The surface this nanobody covers is mostly helical, with a short strand and a loop alongside, and it is rich in glutamate and glutamine. It belongs to the hydrogen peroxide-inducible genes activator of Kingella kingae. Every structure and binding effect described here is a computational prediction, with no measurement behind it.

Target: MDITQLKAFITVAHTQNLTQAAEKLFLSQPAVSAQIKAIENDVGTPLFTRTNNGMQLTRAGEVLLPEAESLLQHKHRLEVFAQTLSEHYVQNIQLGLIHPINSNKVSVLTQHIMQT

Starting nanobody: QVQLVESGGALVQPGGSLRLSCAASGFTVSSNNMRWYRQAPGKEREWVAGMYSARGYTSYEDSVKGRFTISRDDARNTVYLQMNSLKPEDTAVYYCNVQVGGQYWGQGTQVTVSS

Computed backbone of the complex, before any changes:
Amino acid sequence: MDITQLKAFITVAHTQNLTQAAEKLFLSQPAVSAQIKAIENDVGTPLFTRTNNGMQLTRAGEVLLPEAESLLQHKHRLEVFAQTLSEHYVQNIQLGLIHPINSNKVSVLTQHIMQT
Amino acid sequence: QVQLVESGGALVQPGGSLRLSCAASGFTVSSNNMRWYRQAPGKEREWVAGMYSARGYTSYEDSVKGRFTISRDDARNTVYLQMNSLKPEDTAVYYCNVQVGGQYWGQGTQVTVSS
Repeated sequence: MDITQLKAFITVAHTQNLTQAAEKLFLSQPAVSAQIKAIENDVGTPLFTRTNNGMQLTRAGEVLLPEAESLLQHKHRLEVFAQTLSEHYVQNIQLGLIHPINSNKVSVLTQHIMQT
Repeated sequence: QVQLVESGGALVQPGGSLRLSCAASGFTVSSNNMRWYRQAPGKEREWVAGMYSARGYTSYEDSVKGRFTISRDDARNTVYLQMNSLKPEDTAVYYCNVQVGGQYWGQGTQVTVSS
């Protein structure tokens, strides 16, 4: 069970429609269907019933959905946090190695050059 | 006799706010996965937001995240959708949804965002 499979599961659960899910995921409909089959095999029970009205969650699907959503939201929060670590680390290295924190000296120098 | 009755739809200007209500009967909102969907003219119904399980965990479609908030009042057995910073693209009939043995939908409430 991986994040790609969980994202496919969540998207199909929301849209109730494989075609709409495939569009949102930028995948073909057969690829989305394969992801759903894979996660159903991992869980050991169907998560959807395929009806004339589209894809309906089973009871197992209804129970799994909030857990899958929680996991993806935690993953997103971790990714956002990780971006701030990279940005702060790079900024601190650049400021420490190249420019002391004194923006007034840089501004004054720039104005002097432009006037002369 | 599961019933869902939406209310609060109105005509508003872009940037405006509305709160939709979904009064539920025949089941308990705190024990079920409650969802909001919307359908614009000529389009298929699309999911907007969900509130899941007794812990009240929430999820939102990307286009409404940060603008819409789903909540519930367990004492009134009612689910709400607070909609802020409304855009013309939010114009739709809004439906409340639950699965309790079967799928149940309200009759919908019309939201129109126009200048």

Residues are numbered sequentially along each chain, without an antibody numbering scheme. At the start, the binder's CDR1 meets target Glu62, its CDR2 lies along the helix from Leu65 to Gln73, and its CDR3 reaches Gln56, Leu57 and Glu62. The framework touches target His14, Gln16, Gln20 and Lys24. Each trial is compared with the parent sequence, the best design up to that point.

Q: What does Y52N+Q103Y, in CDR2 and CDR3, do to the starting design?

A: The predicted effect is strongly negative. Binder Tyr52 rests against target Leu65, Pro66 and Glu69 and hydrogen-bonds to Glu69, while binder Gln103 leans on target Gln56. The variant cannot be placed reliably, so its contacts are unknown and this trial cannot apportion the loss. Neither replacement is kept.

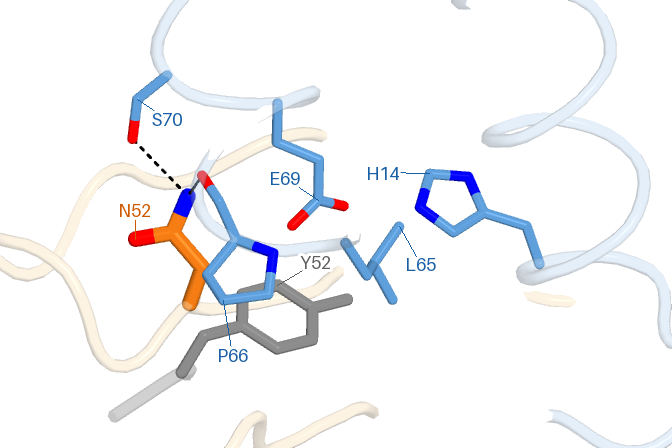
Y52N near target His14, Leu65, Pro66, Glu69 and Ser70, with the old side chain gray, the new one orange and target residues blue. The close-ups each come from a single predicted structure, whose polar contacts are dashed; the text goes by what most predictions agree on, which may be fewer bonds.

Q: What happens with Y52N alone?

A: It is predicted to be damaging, though less so than the pair, and is dropped. Again the calculation finds no dependable binding arrangement. Asparagine can form hydrogen bonds, but probably lacks the reach and broad ring that let tyrosine cover target Leu65 and Pro66 while bonding to Glu69.

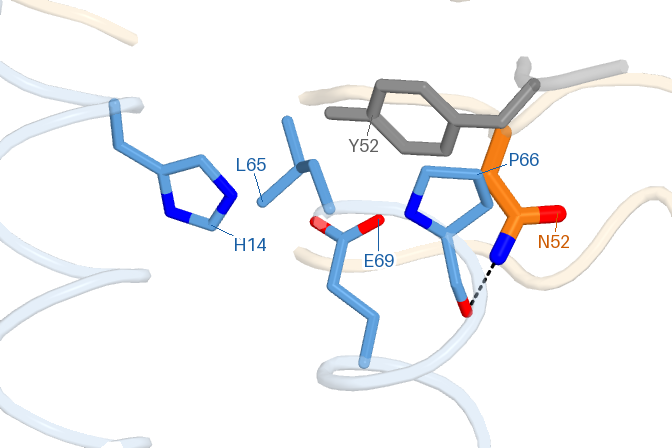
Y52N with target His14, Leu65, Pro66 and Glu69.

Q: How does A54R+Q99N, in CDR2 and CDR3, fare?

A: The modelled interface improves, and both replacements enter the parent sequence. Binder Ala54 has no lasting contact, whereas the long, positive arginine forms a salt bridge with target Glu67. Binder Asn99 retains glutamine's hydrogen bond to the target Leu57 backbone and its contact with Glu62, and adds a hydrogen bond to Glu62. Elsewhere, the backbone of binder Thr58 loses its bond to target Gln73. Either replacement, or both, could supply the gain.

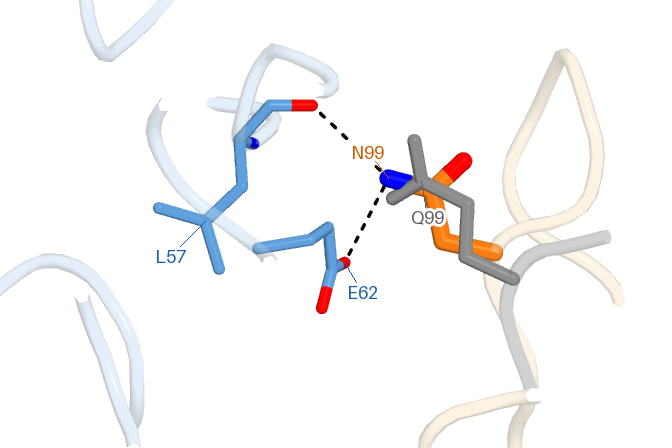
Q99N with target Leu57 and Glu62.

Q: What follows when Q103G removes a CDR3 side chain?

A: The replacement is favored by the calculation and is carried forward. Glutamine lies against target Gln56, which glycine only grazes. Meanwhile, in CDR2, binder Arg55 settles against target Pro66 and binder Tyr57 gains a hydrogen bond to target Ser70. The benefit may come from a small shift in how the nanobody sits, since the local contact does not explain it.

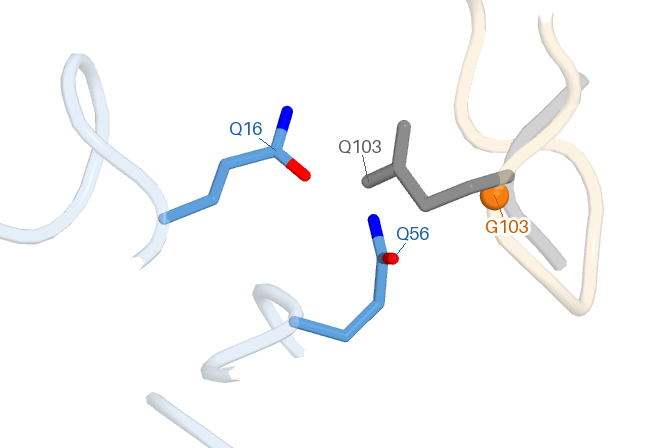
Q103G with target Gln16 and Gln56.

Q: How does CDR3 respond to N99Q+G103N?

A: The modelled interface deteriorates, so the parent sequence stands. Binder Gln99 still reaches target Gln56 and the Leu57 backbone, but gives up Glu62. Binder Asn103 gains a hydrogen bond to target Gln16 and fuller contact with Gln56, while binder Arg55 leaves target Pro66. The new contacts at 103 appear not to offset the losses.

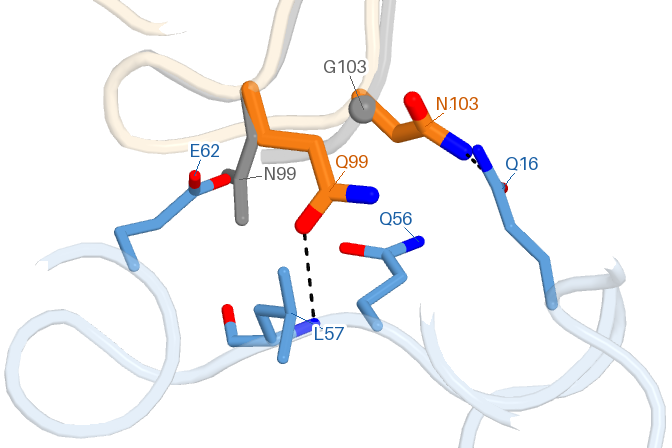
N99Q+G103N with target Gln16, Gln56, Leu57 and Glu62.

Q: And what about N99D+G103T at the same positions?

A: This pair is predicted to be highly damaging and is discarded. Binder Asp99 loses the bonds to target Leu57 and Glu62 and merely brushes Gln56, although binder Thr103 hydrogen-bonds to Gln56. Binder Tyr37 no longer lies against target His14, and binder Arg54 trades its salt bridge for a spot near the similarly positive target Arg59. A negative charge at 99 is a plausible cause, but it is not tested alone here.

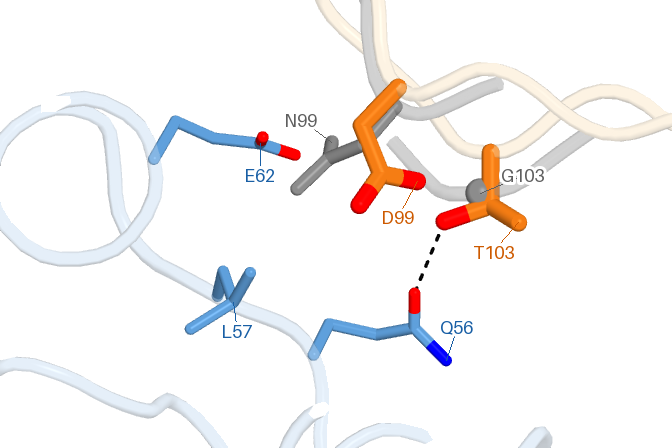
N99D+G103T with target Gln56, Leu57 and Glu62.

Q: What is the effect of Y57S, which shrinks a CDR2 side chain?

A: It is predicted to be advantageous and joins the parent sequence. Binder Tyr57 touches and hydrogen-bonds to target Ser70, whereas serine makes only glancing contact with Pro66. The salt bridge from binder Arg54 to target Glu67 also disappears. These losses do not explain the gain, though a smaller residue may let CDR2 sit more comfortably on the helix.

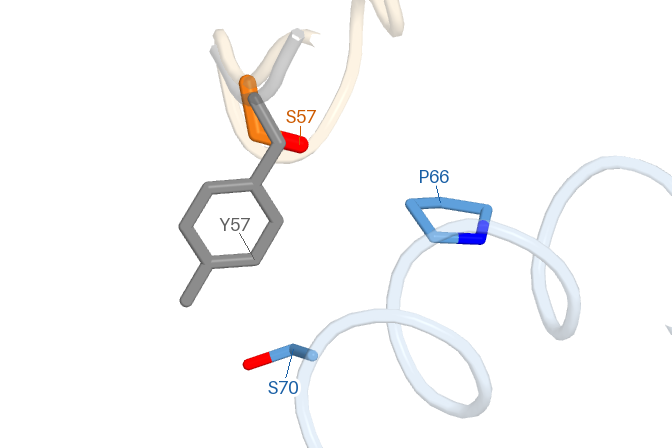
Y57S with target Pro66 and Ser70.

Q: How does S59L, further along CDR2, compare?

A: The calculation strongly disfavors it, and serine stays. Binder Ser59 hydrogen-bonds to target Glu69, while leucine can only press against that residue. Replacing a hydroxyl with a bulky hydrocarbon probably leaves the charged carboxylate partly covered and short of a polar partner.

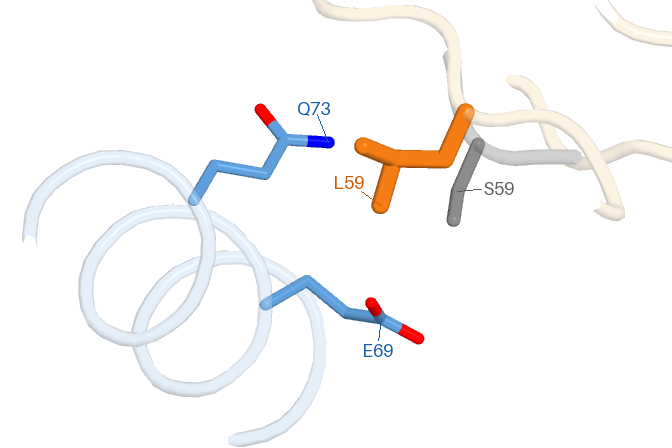
S59L with target Glu69 and Gln73.

Q: What does N32H do in CDR1?

A: It is predicted to be tolerated, with essentially no change, and is not adopted. Neither asparagine nor histidine at binder position 32 makes a persistent contact with the target, which probably explains the indifference.

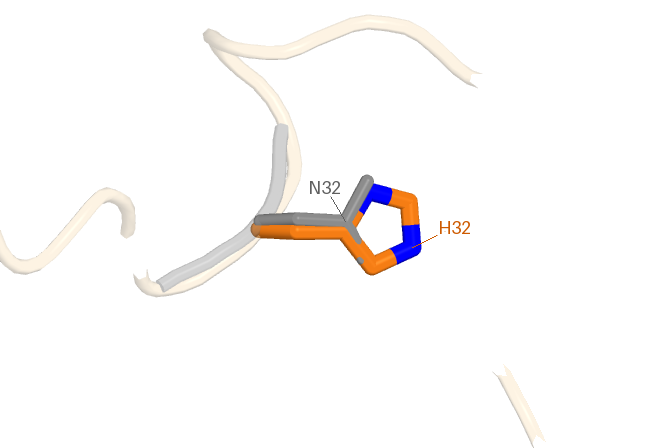
N32H, with no target residue close enough to be drawn.

Q: What comes of R55Y+N99L, in CDR2 and CDR3?

A: The modelled interface deteriorates sharply, and neither replacement is retained. In the parent sequence, binder Arg55 stretches across target Pro66, Glu67 and Ser70, forming a salt bridge with Glu67 and a hydrogen bond with Ser70. Tyrosine keeps only Glu67, through contact and a hydrogen bond. Binder Leu99 touches target Leu57 and Glu62 but has no side-chain donor to offer them.

Binder Arg54 leaves target Val63 and regains its salt bridge to Glu67, and binder Glu61 pairs with target Lys24. These gains seem insufficient against the polar contacts lost at the replaced positions, whose separate costs are unknown.

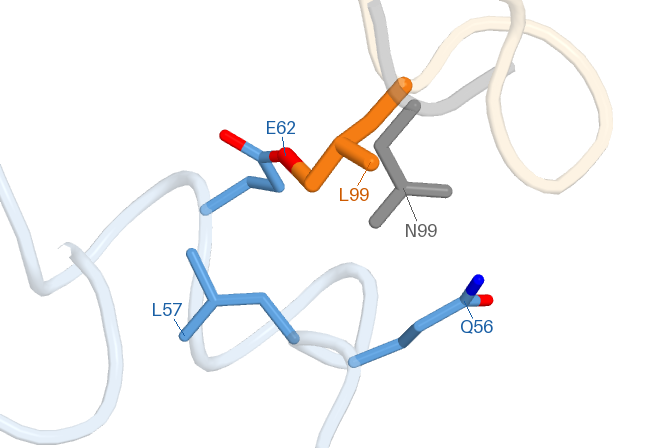
N99L with target Gln56, Leu57 and Glu62.

Q: How does G103Y, which puts a ring into CDR3, fare?

A: The predicted effect is about neutral, so glycine remains. Where glycine hardly meets target Gln56, tyrosine lies against Gln16 and Gln56 and hydrogen-bonds to the Leu57 backbone. Binder Trp105 also comes to rest on target Gln16. There is evidently room for a ring in this model, but extra contacts need not make a better design.

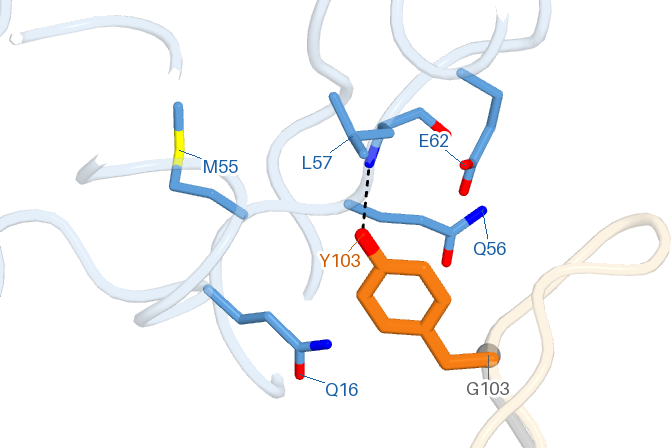
G103Y with target Gln16, Met55, Gln56, Leu57 and Glu62.

Q: What happens with N97L at the base of CDR3?

A: It is disfavored by the calculation and left behind. Binder Asn97 hydrogen-bonds to target Gln16, which leucine scarcely reaches. The two side chains are similar in size, so the loss of the polar amide is the likely cause.

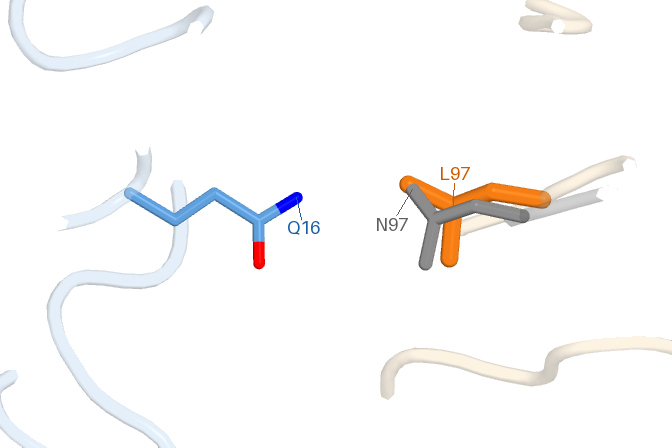
N97L with target Gln16.

Q: What does S57Y+N99Q, restoring two starting residues, do?

A: The predicted effect is strongly negative, and the parent sequence is unchanged. Binder Tyr57 recovers its contact and hydrogen bond with target Ser70. The binder's Arg54 and Thr58 regain their links to target Glu67 and Gln73 respectively, while its Arg55 slips off Pro66. Binder Gln99 loses its hydrogen bonds and only skims target Gln16, Gln56, Leu57 and Glu62. The restored CDR2 contacts may belong to a seating that suits CDR3 poorly.

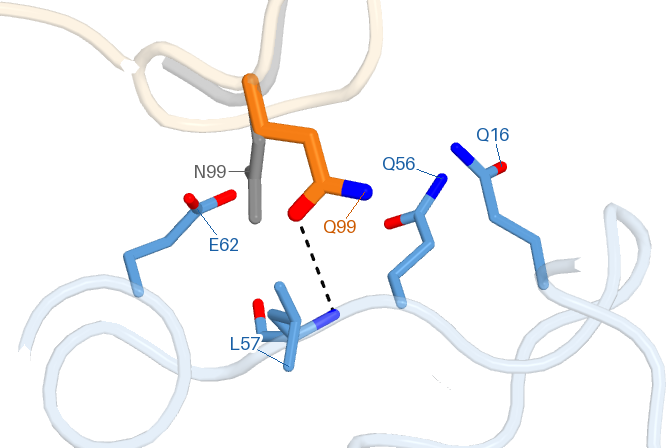
N99Q with target Gln16, Gln56, Leu57 and Glu62.

Q: What is the result of R55D, a charge reversal in CDR2?

A: It is predicted to be severely damaging, and arginine stays. The variant yields no trustworthy placement, so any explanation rests on the parent sequence. Aspartate is probably too short to span target Pro66, Glu67 and Ser70, and would bring a negative charge toward Glu67 where arginine makes a salt bridge.

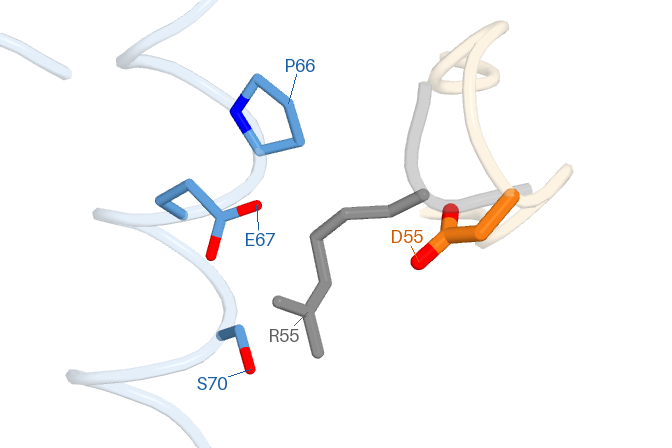
R55D laid onto the parent sequence's pose, with target Pro66, Glu67 and Ser70.

Q: What does N99Q do on its own?

A: The modelled interface deteriorates, and asparagine is retained. Binder Gln99 keeps target Gln56 and the bond to the Leu57 backbone, but loses its contact and hydrogen bond with Glu62. The amide is the same, so the extra methylene probably positions it less well. This suggests that Q99N contributed to the earlier gain, and that N99Q could account for the decline with N99Q+G103N.

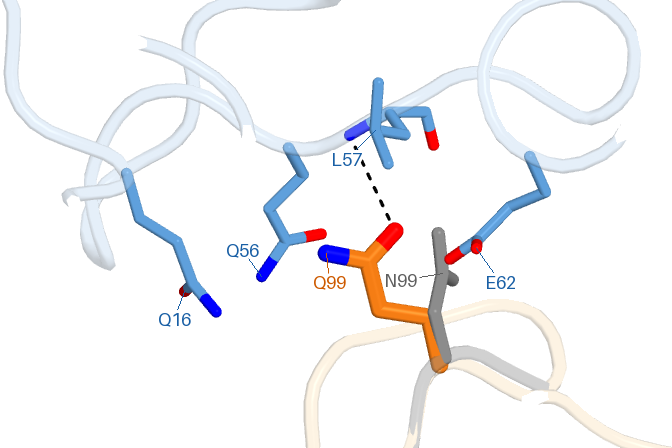
N99Q with target Gln16, Gln56, Leu57 and Glu62.

Q: And N99D on its own?

A: The calculation heavily disfavors it, so it is not kept. Binder Asp99 loses asparagine's hydrogen bonds to target Leu57 and Glu62 and sits near the negative charge of Glu62. Aspartate has nearly the same shape as asparagine, so the missing donor and the repulsion are the likely causes. This replacement could by itself explain the large loss with N99D+G103T.

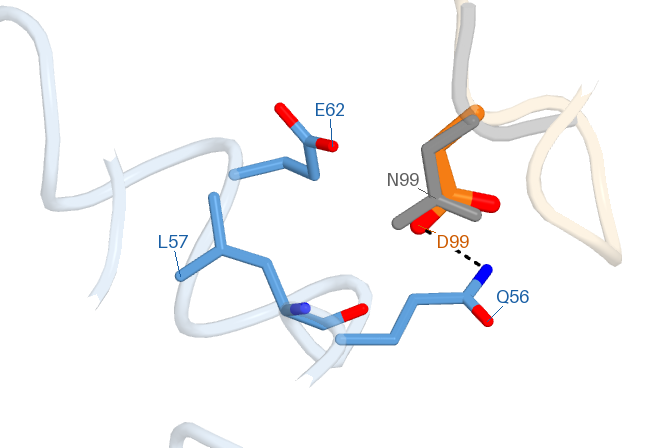
N99D with target Gln56, Leu57 and Glu62.

The best design overall carries A54R+Y57S+Q99N+Q103G. It is predicted to be far better than the start, and its interface is modelled with confidence.

Final nanobody: QVQLVESGGALVQPGGSLRLSCAASGFTVSSNNMRWYRQAPGKEREWVAGMYSRRGSTSYEDSVKGRFTISRDDARNTVYLQMNSLKPEDTAVYYCNVNVGGGYWGQGTQVTVSS

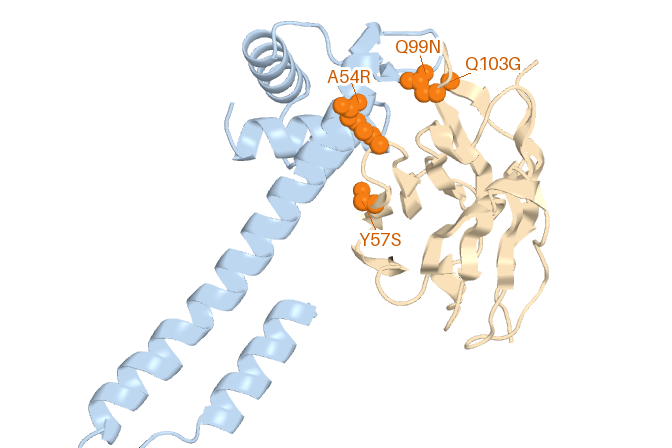
The final complex, with the target pale blue, the binder pale orange and side chains that differ from the start as orange spheres.

On this target, the predictions favor well-placed hydrogen-bond donors and positive charge facing the glutamates. Binder position 99 does best with asparagine, a short, neutral amide linking target Glu62 to the Leu57 backbone. In CDR2, the favored residues are Tyr52, covering target Leu65 and Pro66 and bonding to Glu69, Arg55, pairing with Glu67, and Ser59, offering a hydroxyl to Glu69. Binder Asn97 supplies a polar partner for target Gln16.

The binder's Asn33 and Arg35 also hold target Glu62, while its Tyr37, Trp47 and Glu44 cover the patch of His14, Gln16 and Gln20, though none of these binder residues is varied. Binder Arg54 ends up against target Val63, with its own contribution unresolved. Serine is preferred to tyrosine at binder position 57, glycine and tyrosine do about equally well at 103, and histidine is tolerated at 32.

The calculations argue against aspartate at binder positions 55 and 99, a longer amide at 99, asparagine in place of the ring at 52, and leucine in place of the polar side chains at 59 and 97.